# Side-chain swaps in a nanobody against Cas2

A binder at this site on the CRISPR-associated endoribonuclease Cas2 faced a mixed surface of β-strands and neighbouring loops, where aliphatic and aromatic side chains lay among polar and charged ones. The chemical problem was to cover the nonpolar groups without depriving the polar ones of water or a bonding partner. All structures and outcomes described here were computed, and none was checked by experiment.

Target sequence: MLILVTYDVRTSSIGGTKRLRKVSKICQNYGQRVQNSVFECIVDSAQFTELKYTLEKTIDVQEDSLRFYRLGENHKNKVTHIGTKESIDIEDPLIF

Starting nanobody (VHH), 121 residues: QVQLQESGGGVVGPGGSLRLACAFSGRTDGVLVYAWFRQTPGEERDFVAAITVSANRTSYGDFVEGRFTITRDNAKNTVNLQMNFLKPEDTADYYCAAFEITPSLGLQAYWGQGTQVTVSS

Predicted complex (target, then binder):
């Protein structure tokens, strides 16, 4: 499956610069950077579960955010958001 | 913004082949992924195939089972879907898509108008 990973790490927070480097390093193990905070990952279900778990443990959910856009899944594009609140209404034809 | 136009749909017998083309134009420099989806009436769109712009890496829906191939032709500004060993279950409207990520809006999808593929028994 093709996963687009986006992240926003608050580098001004305590430990933020270290978290940013670690997030980037973890993402590099699964895919290729395509923008400053965007990676393209081609992974199977087990690798995706591992990637989500590892990134979730690395970020500070009070300061940072993660999003996973699943492009290679069956009948639906699933957006997974972790961290600071940002909600997008995806009930519309934008959804795969 | 990117503009997409599909072509190549038609009627074919079981086991036959079709080649779909998606011509892209306009503002393409932000596009990360080109893809094909398909839809039957009353159902959600199903993922068929994707190709990344940066490295031409590909991903396919499970139902493809090695029968379809997505490619890019940079000289013609097209994304193509070669469909072989077509089955009646492959009958659908086929849509080309382009995806970009913006800081303000997140993932943005742009769609073509679709091209009909009919596999008649």
């Amino acid at each position: 499956m093709l996963i687009l990973v986006t992240y926003d790490v608050r580098t001004s927070s305590i430990g933020g610069t270290k978290r940013l480097r670690k997030v980037s390093k973890i993402c590099q193990n699964y895919g290729q950077r395509v923008q400053n905070s965007v990676f393209e990952c081609i992974v199977d279900s087990a690798q995706f579960t591992e990637l989500k778990y590892t990134l979730e443990k690395t970020i500070d959910v009070q300061e940072d955010s993660l999003r996973f856009y699943r492009l290679g899944e069956n009948h639906k594009n699933k957006v997974t958001h972790i961290g600071t609140k940002e909600s997008i209404d995806i009930e519309d034809p934008l959804i795969f | 913004q990117v503009q997409l136009q599909e072509s190549g749909g038609g009627v074919v017998g079981p086991g036959g082949s079709l080649r779909l083309a998606c011509a892209f134009s306009g503002r393409t420099d932000g596009v990360l992924v080109y893809a094909w989806f398909r839809q039957t009436p009353g159902e959600e769109r199903d993922f068929v195939a994707a190709i990344t712009v940066s490295a031409n890496r590909t991903s396919y829906g499970d139902f493809v089972e090695g029968r379809f191939t997505i490619t890019r032709d940079n000289a013609k500004n097209t994304v193509n879907l070669q469909m072989n060993f077509l089955k009646p279950e492959d009958t659908a409207d086929y849509y080309c898509a382009a995806f970009e990520i913006t800081p303000s809006l997140g993932l943005q999808a742009y769609w073509g108008q679709g091209t009909q593929v009919t596999v008649s028994s």

Residues are numbered sequentially along each chain, not by an antibody scheme. In the starting model, the binder's CDR1 placed Leu32 against target Val34, and Val33 against target Leu2 and Leu71. CDR2 met target Leu2, Glu40 and Ile42, while CDR3 reached target Leu4, Thr6, Val38, Tyr69 and Leu71. Framework residues also took part. Every swap was made in the binder, and each design was built on and compared with the working design, the best obtained up to that point.

## Gln108Ile

Gln108Ile was predicted to leave binding essentially unchanged. The CDR3 glutamine had no steady partner, whereas isoleucine rested against target Phe96. A nonpolar side chain suited that ring, but the added contact brought no evident benefit, and the starting sequence remained the working design.

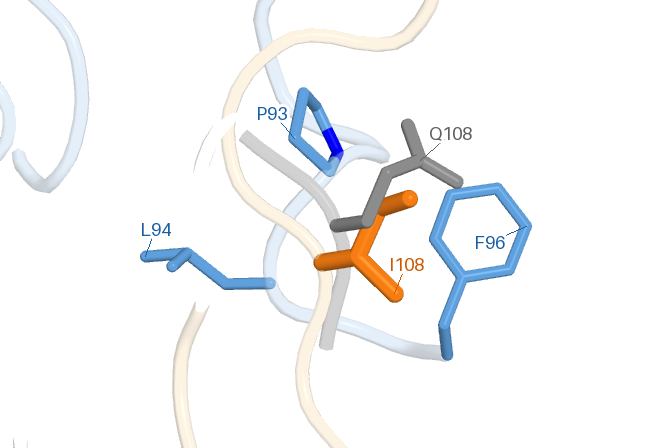
Gln108Ile is shown with the old side chain in gray, the new one in orange, and target Pro93, Leu94 and Phe96 in blue. Each close-up shows one of several predicted models, with close polar atoms joined by dashes; the description keeps to bonds found in a majority of the models.

## Ser104Gly

Predicted binding also held steady with Ser104Gly. Neither residue made lasting contact with the target from this CDR3 position, so the serine hydroxyl appeared dispensable. The swap was not kept.

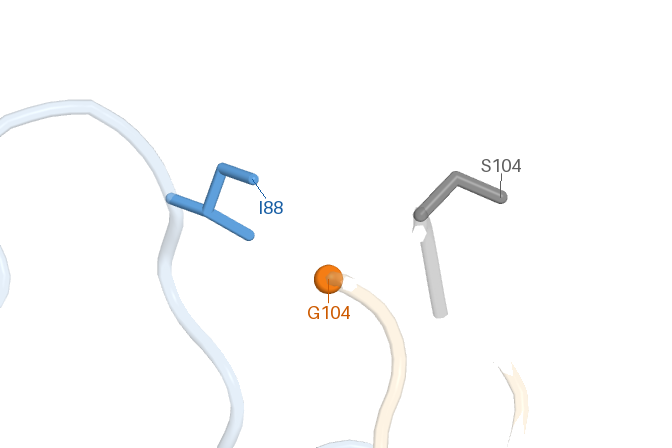
Ser104Gly is shown with target Ile88.

## Leu32Pro

Leu32Pro was predicted to diminish binding sharply. Leucine had lain against target Val34, and the proline variant could not be placed reliably on the target. Proline has less reach and restricts the backbone, so it may have both removed a nonpolar contact and distorted CDR1. Leucine stayed.

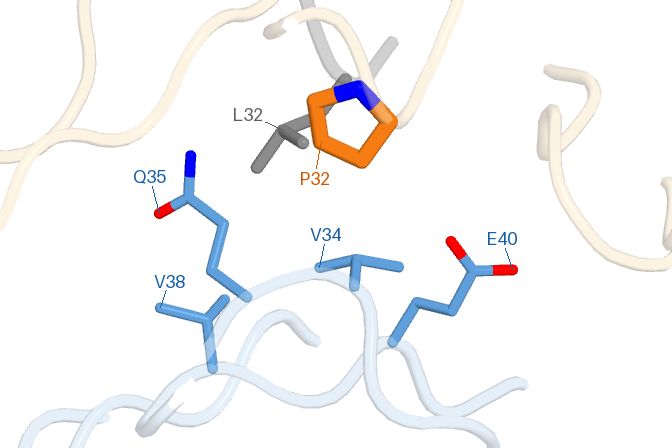
Leu32Pro is shown beside target Val34, Gln35, Val38 and Glu40.

## Ala55Arg/Asn56Asp/Thr102Asp/Gln108Ile

Together, Ala55Arg/Asn56Asp/Thr102Asp/Gln108Ile were predicted to boost binding. In CDR2, Ala55 had only grazed target Gln32, whereas the longer arginine lay against it. Positions 56 and 102 had no steady target contact before or after, and Ile108 merely brushed target Phe96. The isoleucine had been neutral alone, and no single swap could be credited with the gain. All four entered the working design.

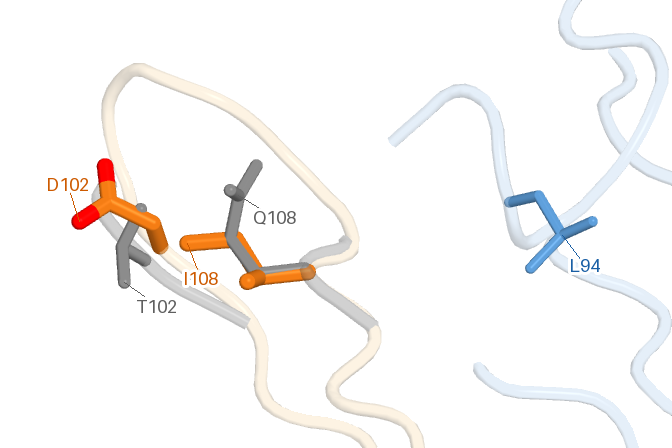
The Gln108Ile and Thr102Asp swaps are shown with target Leu94.

## Ile101Arg

A large loss of predicted binding followed Ile101Arg. This CDR3 isoleucine had nestled among target Leu4, Thr6, Val38 and Tyr69, and with arginine no dependable complex emerged. A long, charged side chain was probably a poor fit for this largely nonpolar patch, where it would have had to shed water. The swap was discarded.

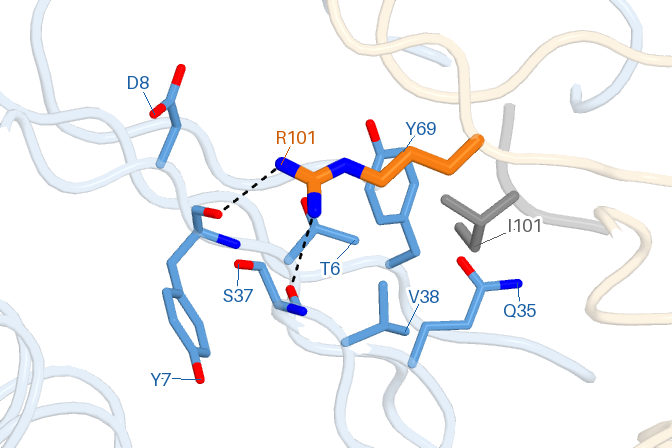
Ile101Arg is shown among target Thr6, Tyr7, Asp8, Gln35, Ser37, Val38 and Tyr69.

## Ser54Gly/Arg57Thr/Gly106Met/Leu107Tyr

Ser54Gly/Arg57Thr/Gly106Met/Leu107Tyr was predicted to diminish binding greatly. In CDR2, Ser54 had skimmed target Val34 and Glu40, and Arg57 had lain against Ile42. In CDR3, Gly106 had lightly touched target Arg67 and Tyr69, and Leu107 had rested on Tyr69. The variant's placement was uncertain, so the effects of trimming one loop and enlarging the other could not be separated. None was retained.

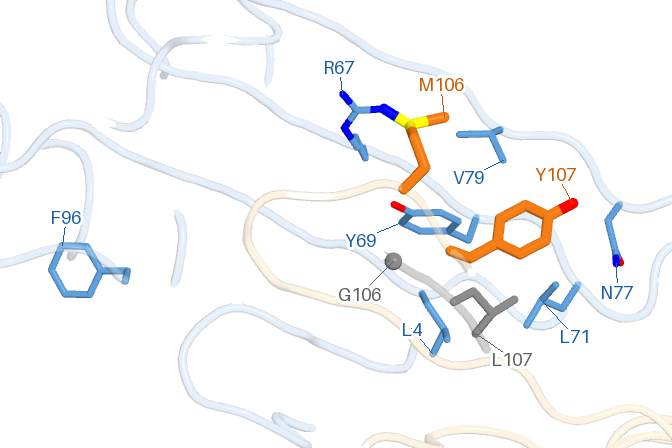
The Leu107Tyr and Gly106Met swaps are shown near target Leu4, Arg67, Tyr69, Leu71 and Phe96.

## Thr52Ser/Thr58Leu/Phe99Leu/Leu107Met

The combination Thr52Ser/Thr58Leu/Phe99Leu/Leu107Met diminished predicted binding. Thr52 had contacted target Leu2 and Glu40, whereas serine hydrogen-bonded to Glu40 without the Leu2 contact. Position 58 still grazed target Ile42, and position 99 still met Leu71. Met107 kept the contact with target Tyr69, added a backbone hydrogen bond to it and reached Leu4.

Elsewhere, binder Leu32 gained contact with target Gln35, while binder Ile101 lost Leu4. The new hydrogen bonds may not have repaid the altered nonpolar fit, although no one swap could be blamed. The set was dropped.

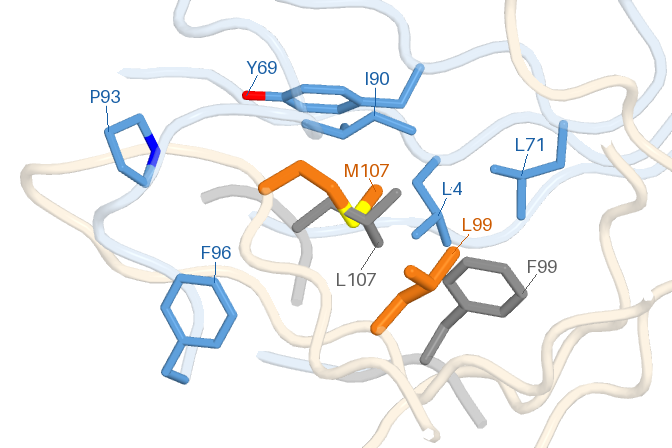
The Leu107Met and Phe99Leu swaps are shown with target Leu4, Tyr69, Leu71 and Phe96.

## Leu32Asp/Thr52Leu/Ser59Lys/Ile101His

With Leu32Asp/Thr52Leu/Ser59Lys/Ile101His, predicted binding fell steeply, and no reliable arrangement was found. Binder Leu32 had covered target Val34, Thr52 had met Leu2 and Glu40, Ser59 had brushed Met1 and Leu2, and Ile101 had filled the patch around Val38. Making positions 32 and 101 polar was a plausible cause, though the other swaps may have contributed. The working design was unchanged.

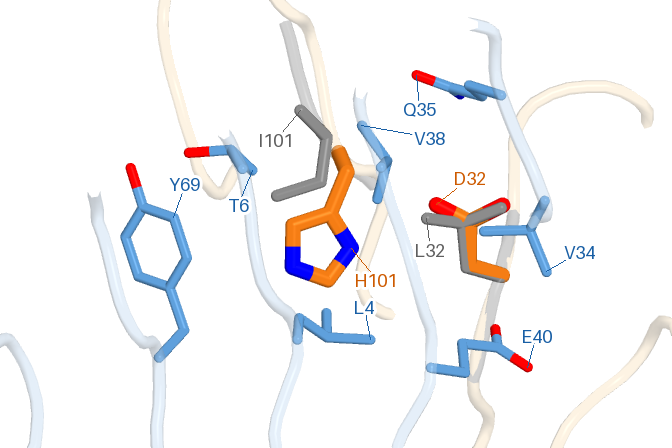
The Ile101His and Leu32Asp swaps are shown near target Leu4, Val34, Val38, Glu40 and Tyr69, with the variant laid onto the earlier design's pose.

## Leu107Gln

Leu107Gln was expected to diminish binding severely. Leucine had leaned on the ring of target Tyr69, and the glutamine variant had no well-defined position on the target. Because the two side chains are of broadly similar size, the polar amide was the likely difficulty. Leucine was kept.

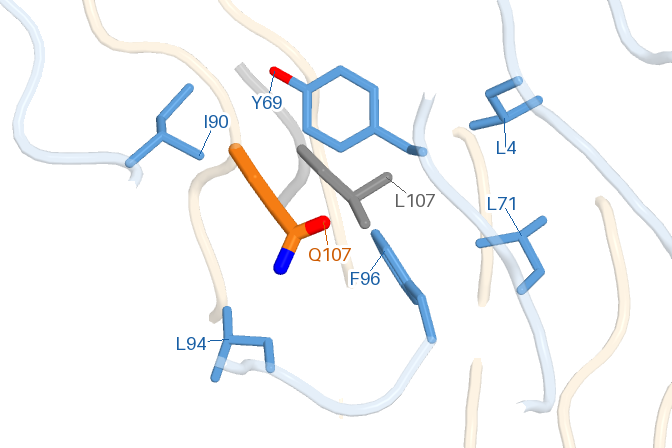
Leu107Gln is shown near target Leu4, Tyr69, Leu71, Leu94 and Phe96.

## Leu32Asn

Leu32Asn was likewise predicted to diminish binding sharply, and it left the complex unresolved. Asparagine is branched much like leucine, but it is shorter and offered an amide to nonpolar target Val34. Since it lacks the ring of proline, the two single swaps together suggested that the leucine side chain itself mattered. The swap was rejected.

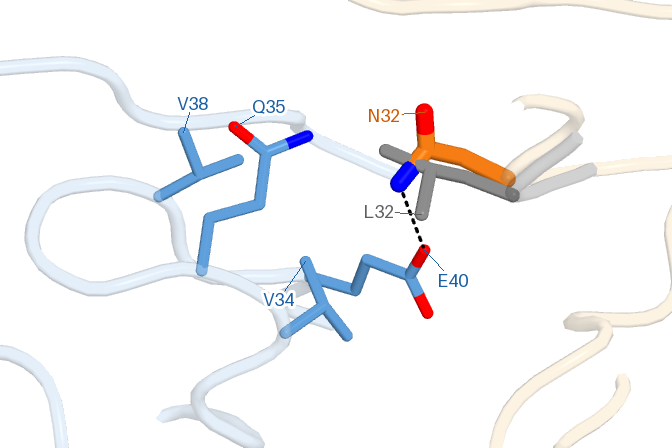
Leu32Asn is shown beside target Val34, Gln35, Val38 and Glu40.

## Val33Tyr

Val33Tyr produced a large drop in predicted binding. The compact CDR1 valine had sat against target Leu2 and Leu71, whereas the tyrosine variant could not be positioned with confidence. The phenol ring was probably too bulky for the space by those leucines, and valine was retained.

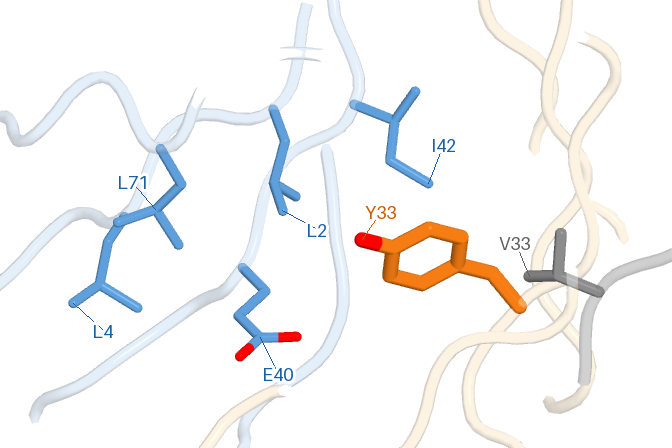
Val33Tyr is shown with target Leu2, Leu4, Glu40, Ile42 and Leu71.

## Leu32Ile/Arg55Tyr/Leu105Phe/Leu107Ile

Leu32Ile/Arg55Tyr/Leu105Phe/Leu107Ile was predicted to diminish binding markedly and gave no trustworthy complex. Binder Leu32, Arg55 and Leu107 had contacted target Val34, Gln32 and Tyr69, respectively, while Leu105 had no steady partner. Isoleucine preserves the nonpolar character of leucine but branches nearer the backbone, so shape may have mattered. The two new aromatic rings were equally possible causes. Nothing was carried forward.

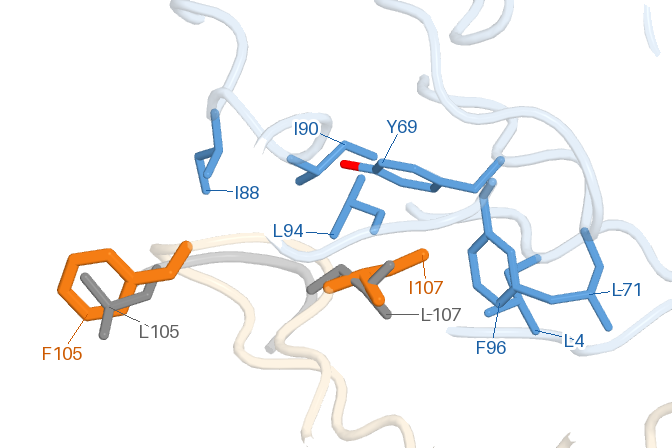
The Leu107Ile and Leu105Phe swaps are shown near target Leu4, Tyr69, Leu71, Ile88 and Phe96.

## Leu107Phe

Leu107Phe diminished predicted binding, though less severely than glutamine had. The variant's placement was uncertain, so it was unclear whether phenylalanine kept the leucine's contact with target Tyr69. Nonpolar character alone seemed insufficient, perhaps because a broad, rigid ring fitted less well than leucine. The swap was set aside.

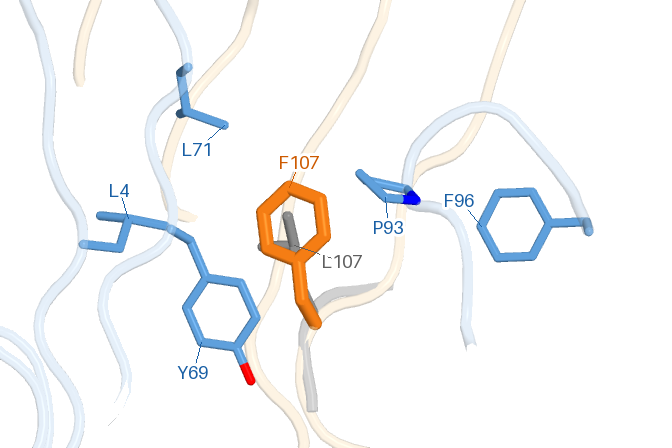
Leu107Phe is shown with target Leu4, Tyr69, Leu71, Pro93 and Phe96.

## Val33His/Arg57Tyr/Leu105Tyr/Leu107Ile

For Val33His/Arg57Tyr/Leu105Tyr/Leu107Ile, the predicted loss of binding was large, and no credible complex was obtained. Binder Val33 had met target Leu2 and Leu71, Arg57 had met Ile42, and Leu107 had met Tyr69, while Leu105 lacked a steady contact. Histidine may have crowded position 33, as was inferred for tyrosine, but its effect was not isolated. The working design stood.

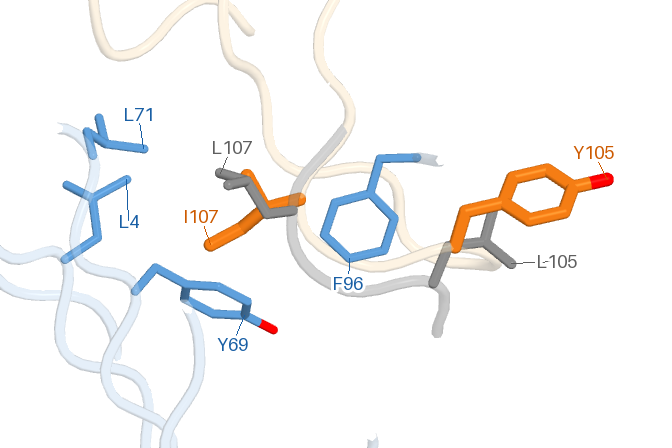
The Leu107Ile and Leu105Tyr swaps are shown near target Leu4, Tyr69, Leu71 and Phe96, with the variant superimposed on the earlier design's pose.

## Gly106Glu

Gly106Glu was predicted to boost binding. Glycine had lightly touched target Arg67 and Tyr69, and glutamate added only a glancing contact with Ile88. The clearer change was next door, where binder Leu105 now lay against target Thr6 and formed a backbone hydrogen bond to Tyr69. The swap may have settled CDR3 against the strand, helped by a negative charge near target Arg67, although no salt bridge appeared. Glu106 joined the working design.

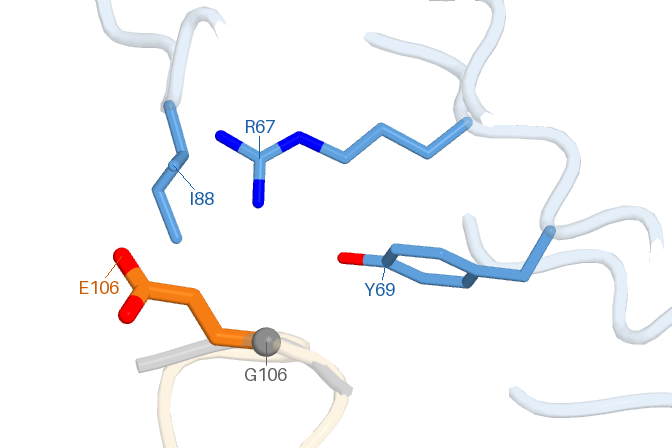
Gly106Glu is shown with target Arg67, Tyr69 and Ile88.

## Leu107Lys

Leu107Lys was predicted to diminish binding heavily. In the working design, Leu107 now touched target Tyr69 and Leu71 and formed a backbone hydrogen bond to Tyr69. Lysine could in principle have kept that bond, yet no reliable complex resulted. As with glutamine, a polar tip probably suited these nonpolar neighbours poorly, and leucine stayed.

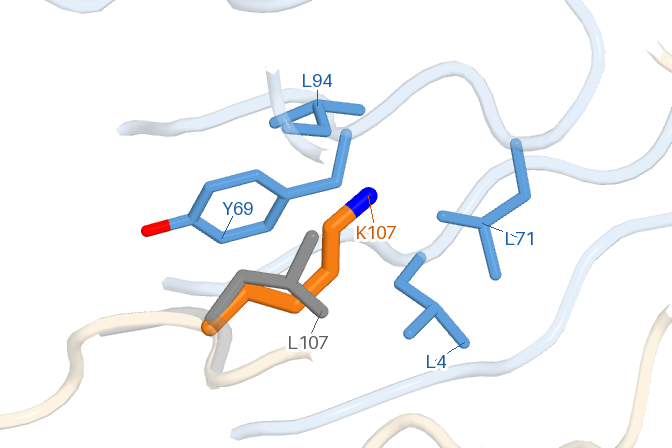
Leu107Lys is shown near target Leu4, Tyr69, Leu71 and Leu94, with the variant overlaid on the earlier design's pose.

## Arg55Ala

The reversion Arg55Ala made little difference to predicted binding. Contact with target Gln32 dwindled to a light touch, while binder Phe47 gained contact with target Leu71 and binder Ser54 hydrogen-bonded to target Glu40. Arginine was thus dispensable in this background, which cast doubt on it as the source of the earlier four-swap gain. The working design nevertheless kept Arg55.

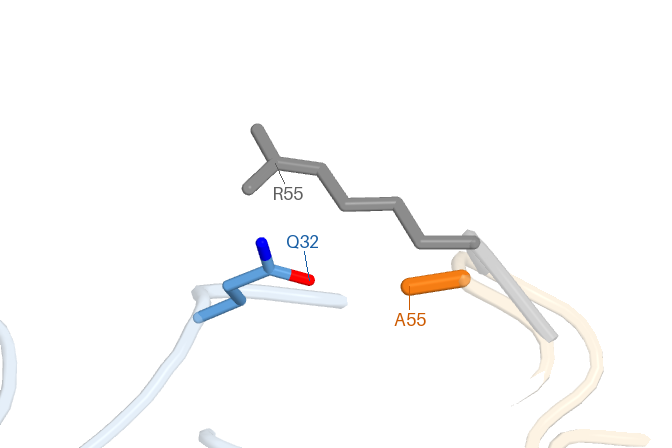
Arg55Ala is shown with target Gln32.

## Arg57Leu

Arg57Leu left predicted binding about level. Both side chains lay against target Ile42, which suggested that this contact relied on the hydrocarbon stem of arginine more than on its charge. Binder Phe47 gained contact with target Leu71 but lost a backbone hydrogen bond to Asn74, and binder Ser54 gained a hydrogen bond to target Glu40. Arg57 was retained.

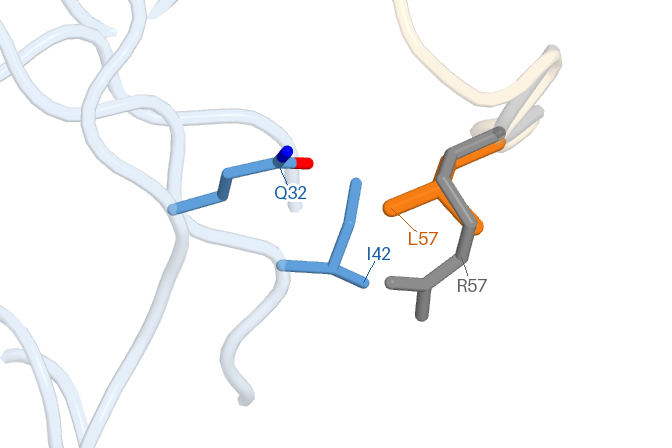
Arg57Leu is shown with target Gln32 and Ile42.

## Glu106Asp

Glu106Asp was predicted to boost binding. Glutamate had only skimmed target Arg67, Tyr69 and Ile88, whereas aspartate formed a salt bridge with Arg67. The charge was the same, so the shorter side chain probably positioned the carboxylate better. In the framework, binder Glu44 gained contact and a hydrogen bond with target His75, while binder Phe47 lost its backbone hydrogen bond to target Asn74. Asp106 was carried forward.

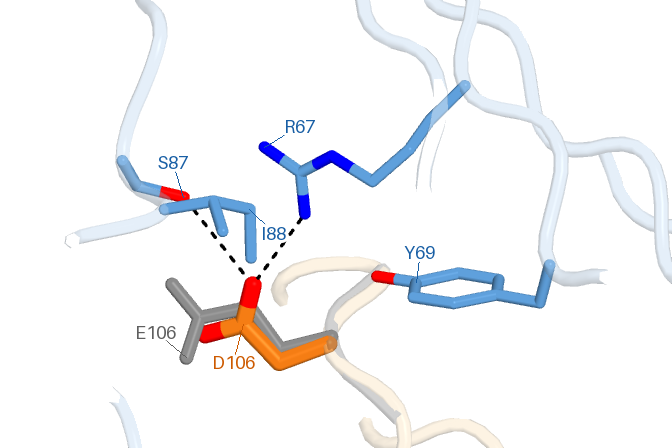
Glu106Asp is shown with target Arg67, Tyr69, Ser87 and Ile88.

## The final design

The best design overall carried Ala55Arg/Asn56Asp/Thr102Asp/Gly106Asp/Gln108Ile. It was predicted to bind far better than the starting nanobody, although confidence in its modelled interface was only moderate.

Final sequence: QVQLQESGGGVVGPGGSLRLACAFSGRTDGVLVYAWFRQTPGEERDFVAAITVSRDRTSYGDFVEGRFTITRDNAKNTVNLQMNFLKPEDTADYYCAAFEIDPSLDLIAYWGQGTQVTVSS

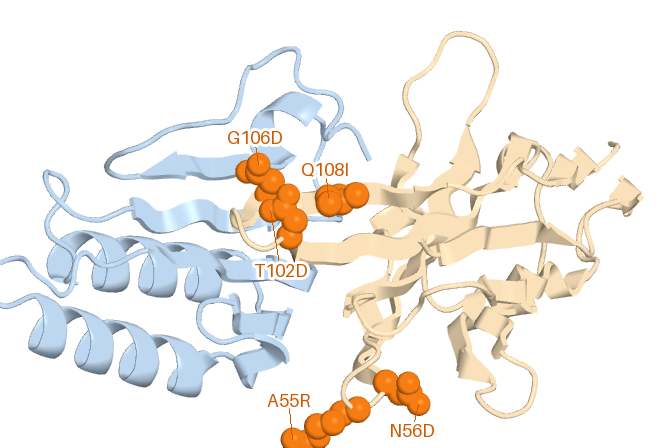
The whole final complex is shown with the target in pale blue, the binder in pale orange and the side chains that differ from the start as orange spheres.

## What the predictions favored at this site

The predictions favored an interface carried by closely fitted aliphatic side chains: binder Leu32 on target Val34, Val33 on Leu2 and Leu71, Ile101 among Leu4, Thr6, Val38 and Tyr69, and Leu107 on Tyr69. Backbone hydrogen bonds from binder Ile101 to target Gln35, and from binder Leu105 and Leu107 to target Tyr69, accompanied this core. Binder Phe47 and Phe99 covered target Leu71, while binder Phe37, Arg45, Phe99, Leu107 and Trp111 gathered around target Phe96, although these contacts were not tested one by one.

Beside the core, the predictions favored an acidic residue at binder position 106, preferably aspartate, which paired with target Arg67. There was more latitude at binder positions 55, 57, 104 and 108, where single swaps were neutral. The changes to avoid were proline or asparagine at 32, a bulky ring at 33, arginine at 101, and polar, charged or aromatic side chains at 107. At these core positions, the computed preference was for the original aliphatic residue over every alternative tried alone.